Scientist: The target is FlgN from Bacteroidota, possibly a single domain of the protein: MTKTLYDTGLETELQELYIQVTHWLQDISFLESETLFFRKGIDSYLPEATPPTDKSRFLLMINGQEKQLEALKIKISEFLTLIEPYISDLKKEMNFRLLEQYNNLQTELQELFADVRSTKKELFRYTKSTLSPANAIL

The starting design is this 85-residue minibinder: DEPLLKFLSMMFRYGLEFIRRAKEDIDDDDDIEILDEIADLYRRAIEAIERGDLEALHELLDEIEEAEDRAEDMGLSDALRAGFV

Predicted structure:
């Protein structure tokens, strides 16, 4: 007896879910490289000032993002382990809790991308502002 | 300001390579056009830094911010991950 259309649809959705989650690990790896690049740049090139310093503020933001990336990487890796039996045994049925965990991880990753982007915009505006007054050749 | 100029140059060079790679997966002509505009602005900013033309650089930084905002509104933030967007 063949599987019902509903069962076939769930298997296809779970396979697509699994593939997407493996791509999230690549996204995390990219963000890790990007935050390391910005940290080294901030450390090497932003001026020291006493106090309060914008350099310290940017480094604190990067520190938080690096910790969030590591925590999220662990959560994603644990989720892949959790869903692997459902992929390797086509008779297992996905449940609502797995979809909820997937959605929560997706939201965390999207928010982390947005946080990193916001930091980059602030850094750009800082460098533009710092260059403008000091380099107003009047 | 030499350290900040080096920082900007490095960030724009990094952004140029990322835009080049991102375009390999983009088919939409309007999306490619805005990415090409941003890449051109990055190259011109690097050149302004190299020749010490800080007035041109200042104007280019404004244009870059505006172009990156437009790209973000078009949904291209992921294509510009290495840039300021």

Where do they meet?

Colleague: On a largely helical surface of the target. The binder's first helix covers a hydrophobic patch that includes target Phe37, Phe38, Tyr45 and Leu46. Its third helix lies against target Phe124 and the basic Lys121, Arg125 and Lys128, and its tail reaches target Phe113, Arg117 and Lys120. All structures and binding outcomes here come from a prediction model, not from measurement.

Scientist: Take the starting design as the incumbent. What do D1S and L5W do?

Colleague: Predicted affinity is essentially unchanged, so the incumbent stays. Binder Asp1 and Leu5 both rest against target Leu131. Serine gives up that contact, while tryptophan keeps it without finding another partner, which suggests this edge has little use for extra bulk.

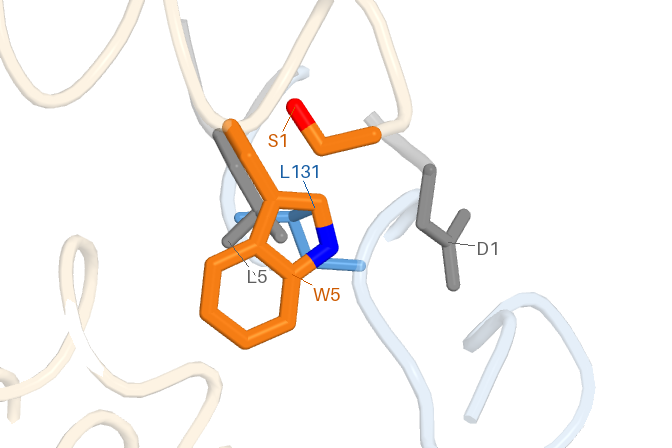
D1S and L5W beside target Leu131, with old side chains gray, new ones orange and target residues blue. The close-ups each come from a single predicted structure, whose polar contacts are dashed; the discussion ignores those that don't recur across predictions.

Scientist: And L4F?

Colleague: The calculation disfavors it. In the binder's first helix, Leu4 meets target Leu46, Thr130 and Leu131, and phenylalanine adds Pro47 and Tyr126. At the far end, however, the binder's tail loses backbone hydrogen bonds to target Glu34 and Lys120. The larger ring may disturb how the whole binder sits.

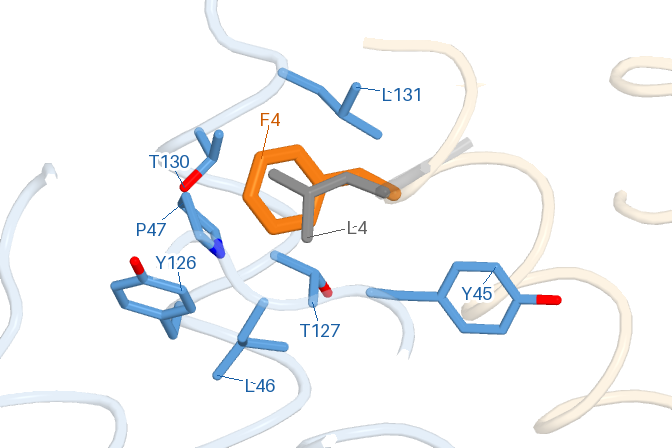
L4F among target Leu46, Pro47, Tyr126, Thr130 and Leu131.

Scientist: What about E65K, in the third helix?

Colleague: That is a predicted loss. Binder Glu65 lies against target Phe124 and forms salt bridges with Arg125 and Lys128. Lysine holds none of these contacts, probably because it brings a positive charge to an already positive surface.

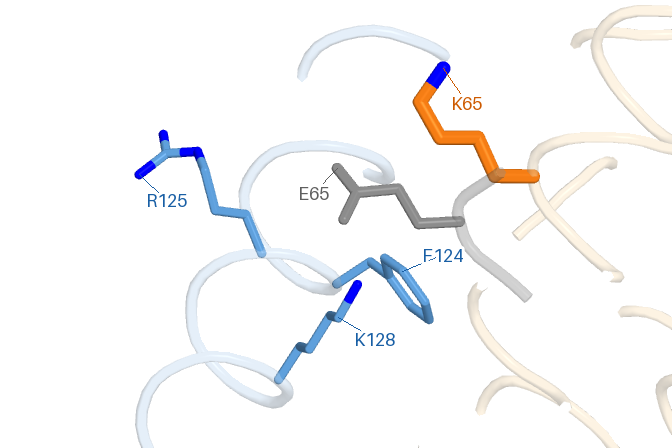
E65K facing target Phe124, Arg125 and Lys128.

Scientist: Suppose the variant combines K6H, E65R and D69K.

Colleague: Predicted affinity decreases. Binder His6 keeps the lysine's contact with target Tyr45 and adds a hydrogen bond to it. But binder Arg65 replaces the salt bridges with a like charge near target Lys128, and Lys69 loses the aspartate's faint contact with target Lys121. Repulsion is a plausible cause, consistent with E65K, though the substitutions aren't separated.

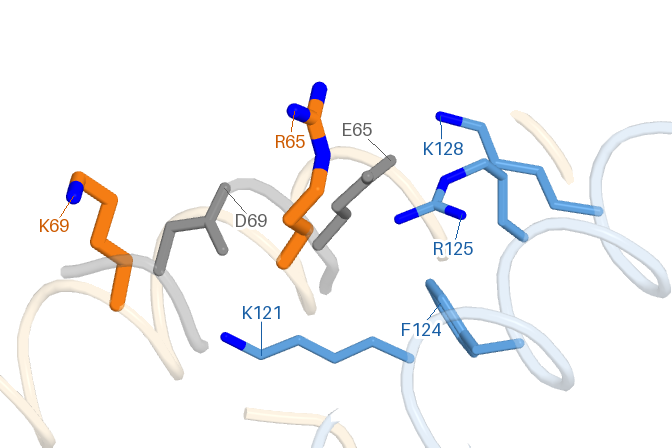
E65R and D69K opposite target Lys121, Phe124, Arg125 and Lys128.

Scientist: How do D1E, I64A and R81D fare together?

Colleague: The predicted effect is negative. Binder Glu1 still touches target Leu131, but alanine is too short to keep binder Ile64's contact with target Phe124. In the tail, Arg81 pairs with target Asp27, leans on Phe30 and Phe113, and has a backbone hydrogen bond with Lys120. Aspartate trades all that for a salt bridge to target Arg117. This variant alone can't say which substitution is costly.

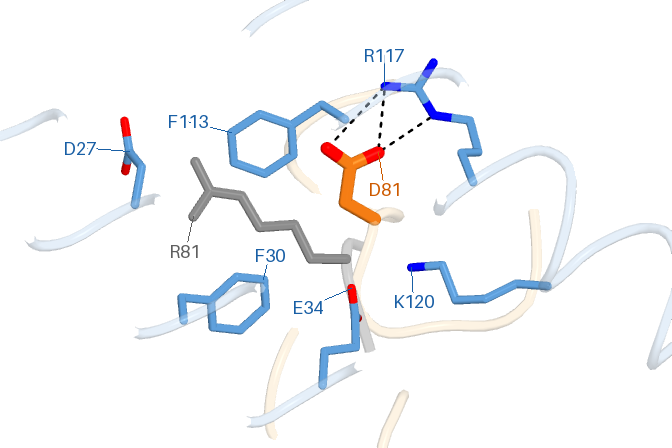
R81D amid target Asp27, Phe30, Phe113, Arg117 and Lys120.

Scientist: What happens with P3Y, F7W and I64Q?

Colleague: A large predicted loss, and the binder shifts position. Binder Phe7 nestles among target Gly41, Tyr45, Leu46, Leu123 and Thr127, whereas tryptophan reaches only Phe38. Binder Tyr3 meets target Tyr45 as proline does, and Gln64 loses target Phe124. I suspect tryptophan is too big for that pocket, but the other substitutions may contribute.

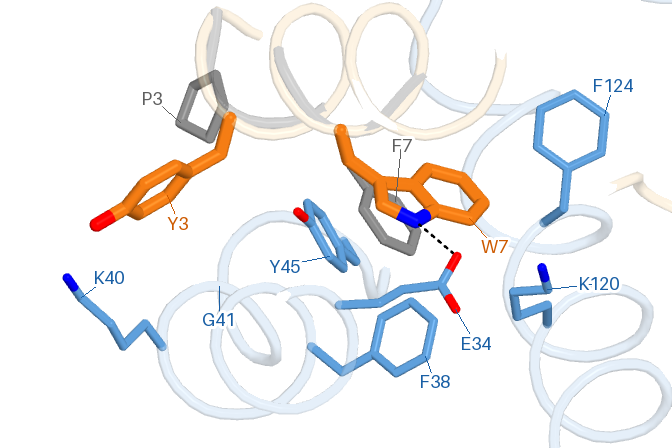
F7W and P3Y near target Phe38, Gly41 and Tyr45, with the old binder overlaid on the new pose.

Scientist: And P3W with M11I?

Colleague: The calculation strongly disfavors the pair. Binder Trp3 keeps target Tyr45 and adds Pro47. Binder Met11 spans target Phe37 and Phe38, but isoleucine touches only Phe38, and binder Glu65 loses its bridge to target Arg125. A short, branched side chain may lack the reach needed at position 11, although Trp3 could also be responsible.

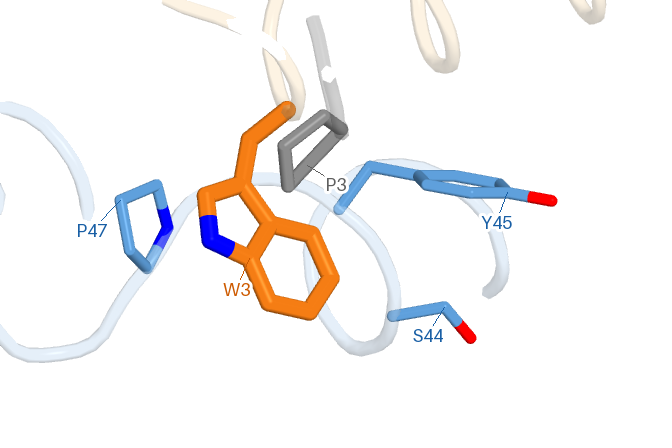
P3W beside target Ser44, Tyr45 and Pro47.

Scientist: What does R81D do alone?

Colleague: It gives a predicted gain and becomes the incumbent. Of the arginine's partners, binder Asp81 keeps only target Phe113, while binder Met10 gains target Gly41 and Tyr14 gains target Glu34. The contacts don't readily explain this, though removing a positive charge near target Arg117 and Lys120 may help. It also points to D1E, I64A or their combination with R81D as the source of the earlier loss.

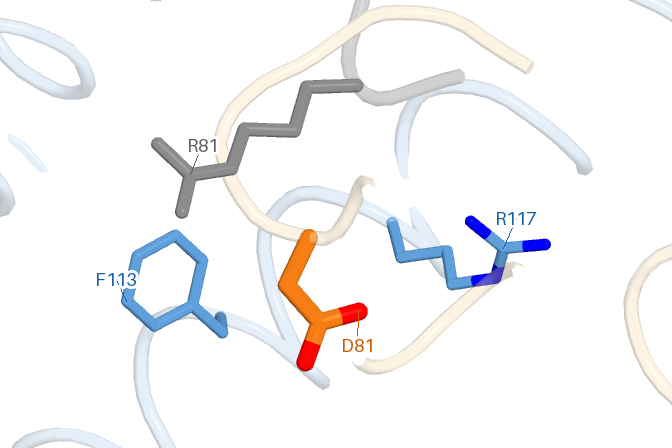
R81D near target Phe113 and Arg117, with the old binder overlaid on the new pose.

Scientist: With Asp81 in place, what about P3I, L54M and F84H?

Colleague: Predicted affinity falls. Binder Ile3 preserves the contact with target Tyr45. In the third helix, Met54 reaches target Ile137, where leucine just skims Ser132 to Ala134. In the tail, His84 brushes target Asp27 and Phe113, where phenylalanine has no stable partner. Binder Met10 loses target Gly41, but no clear cause emerges from the contacts.

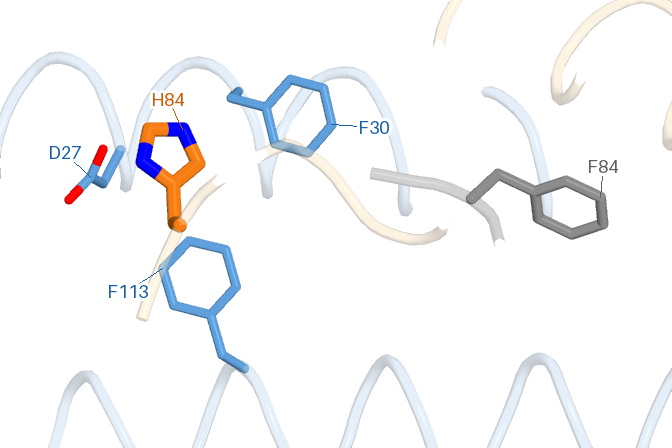
F84H near target Asp27, Phe30 and Phe113.

Scientist: And L5E?

Colleague: The predicted effect is neutral, and the incumbent stands. Binder Leu5 rests on target Leu131, which glutamate only grazes. Since the tryptophan variant is also neutral, this contact seems to contribute little.

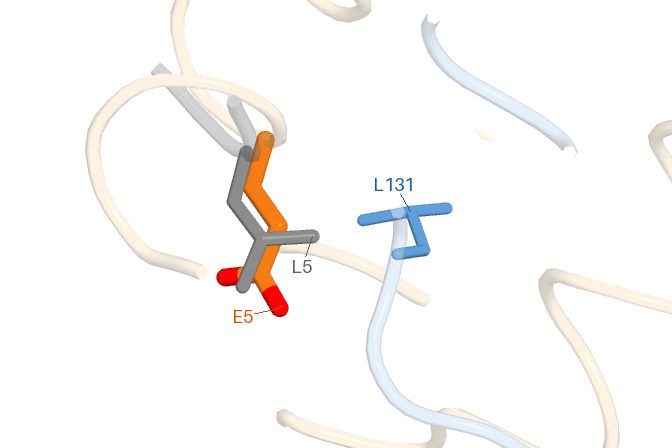
L5E next to target Leu131.

Scientist: How about F12Y with E55P?

Colleague: Predicted affinity drops sharply. Binder Tyr12 meets target Phe124 just as phenylalanine does, and Pro55 loses the glutamate's marginal contact with target Ala134. Binder Asp1 also loses hydrogen bonds to target Ser132. These changes hardly account for so large a drop. Proline may strain the third helix, or the new hydroxyl may sit badly in hydrophobic surroundings.

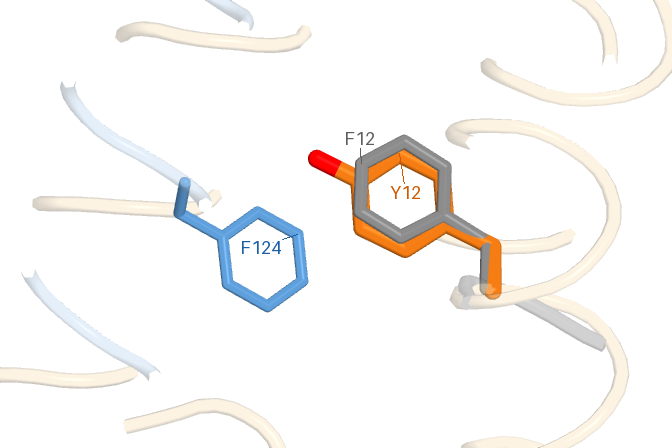
F12Y against target Phe124.

Scientist: What comes of Y14R, E68D and D81G?

Colleague: The calculation favors this variant, which takes over as incumbent. Binder Tyr14 touches target Phe37 and hydrogen-bonds to Glu34. Arginine keeps Phe37, makes a salt bridge with Glu34, and hydrogen-bonds to both the side chain and backbone of target Ser33. Binder Asp68 comes within reach of target Lys121, where glutamate has no steady partner, and Gly81 retains only faint contacts around target Phe113. Arg14 looks the likeliest contributor, matching an acidic spot beside an aromatic ring, but it isn't isolated.

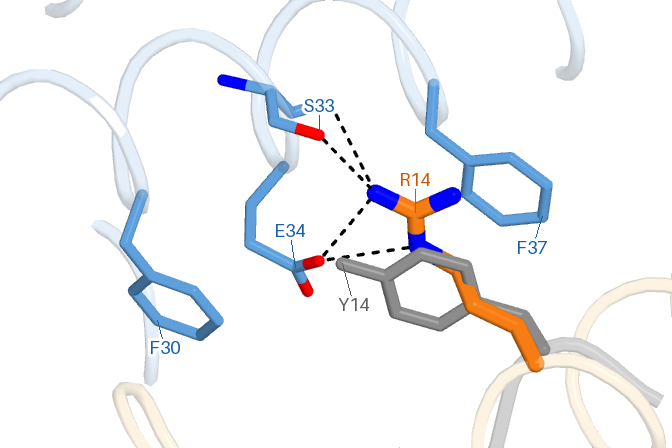
Y14R with target Phe30, Ser33, Glu34 and Phe37.

Scientist: On that background, what about D1E and E65N?

Colleague: The result is a predicted loss. Binder Glu1 has a lighter contact with target Leu131 than aspartate does. Binder Asn65 forfeits the salt bridges to target Arg125 and Lys128 and scarcely reaches Phe124. Even with D1E as a possible factor, lysine, arginine and asparagine all appearing in disfavored variants suggests that position 65 needs its negative charge.

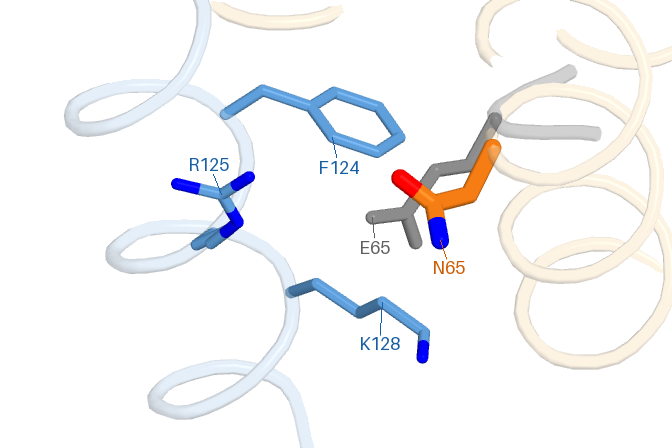
E65N facing target Phe124, Arg125 and Lys128.

Scientist: And D62E with A82V?

Colleague: There is no appreciable predicted change, so neither is kept. In the third helix, binder Glu62 preserves the aspartate's salt bridge to target Lys128 and also lies along that side chain. In the tail, Val82 loses the alanine's contacts with target Val116 and Arg117. The effects may both be small, or they may cancel.

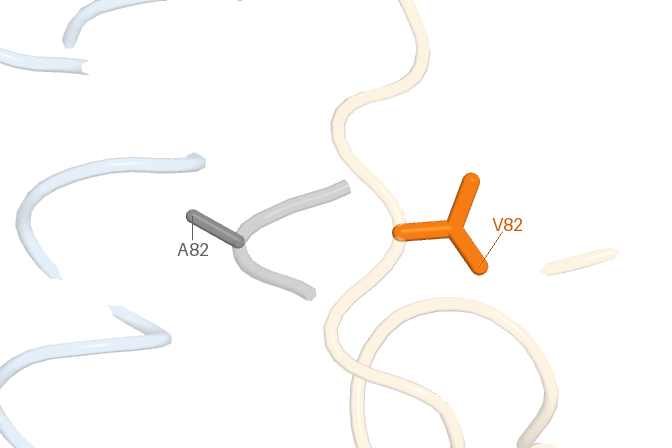
A82V, with the old binder overlaid on the new pose and no target residue close enough to draw.

Scientist: What do M11R and V85A give?

Colleague: Predicted affinity increases, making this the incumbent. Binder Arg11 keeps the methionine's contacts with target Phe37 and Phe38, extends to Leu123 and Phe124, and hydrogen-bonds to the backbone of Lys120. Its long aliphatic stem can lie among the rings while its tip finds a polar partner. At the binder's end, Ala85 gives up the valine's contact with target Phe124 and only brushes Phe38 and Lys120, while binder Leu8 gains Phe124. Reach at position 11 would also fit the isoleucine result, though the smaller Ala85 may help by making room.

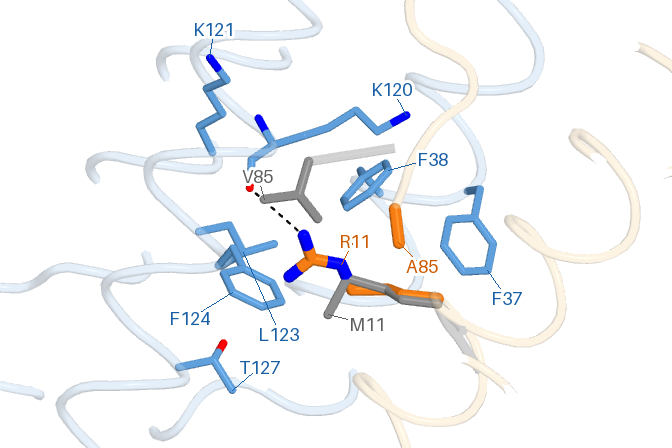
M11R and V85A around target Phe37, Phe38, Lys120, Leu123 and Phe124.

Scientist: And A82T?

Colleague: Predicted affinity stays about level, and the incumbent remains. Binder Ala82 touches target Val116 and Arg117 and has a backbone hydrogen bond with Lys120. Threonine keeps only a faint contact with that lysine, and binder Asp78 loses its bridge to target Arg117. As with valine, these tail contacts appear dispensable.

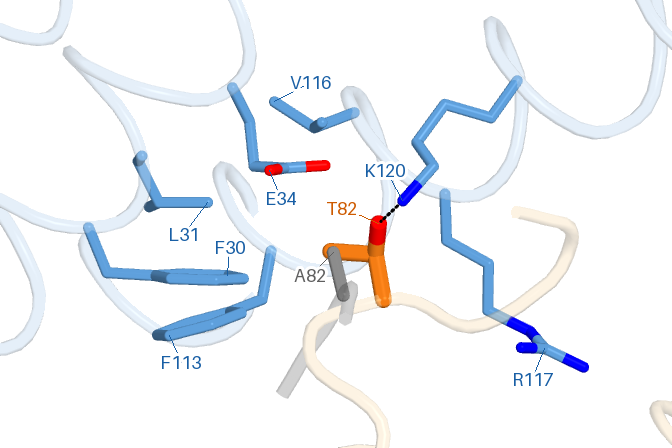
A82T near target Phe113, Val116, Arg117 and Lys120.

Scientist: Which design is best overall?

Colleague: The one carrying M11R, Y14R, E68D, R81G and V85A, with a large predicted gain over the start and a confidently modelled interface: DEPLLKFLSMRFRRGLEFIRRAKEDIDDDDDIEILDEIADLYRRAIEAIERGDLEALHELLDEIEEADDRAEDMGLSDALGAGFA

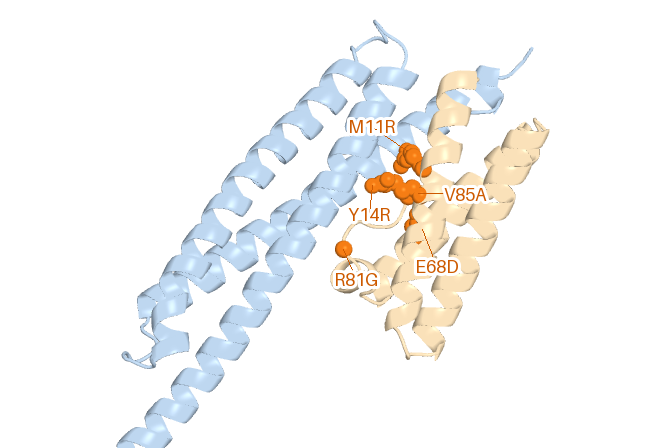
The final complex, with the target pale blue, the binder pale orange and side chains that differ from the start as orange spheres.

Scientist: So what does this target want from a binder?

Colleague: The predictions favor a first helix that fits the hydrophobic patch closely, with binder Phe7 in the pocket, Leu4 and Met10 beside it, and Leu8, Phe12 and the third helix's Leu61 and Ile64 covering target Phe124. They favor long side chains with polar tips at binder positions 11 and 14, where arginines cross the aromatic rings to reach the target's Lys120 backbone and Glu34. Acids at binder positions 62, 65, 69 and 72 complement target Lys128 and Lys121, with Glu65 the best supported. At binder position 81, aspartate or glycine appears preferable to arginine, while positions 5 and 82 seem tolerant.

They argue against phenylalanine at binder position 4 and against removing or reversing the charge at 65. Less certainly, because these come in combinations, avoid large aromatics at 3, tryptophan at 7, isoleucine at 11, tyrosine at 12, proline at 55 and a small or polar residue at 64.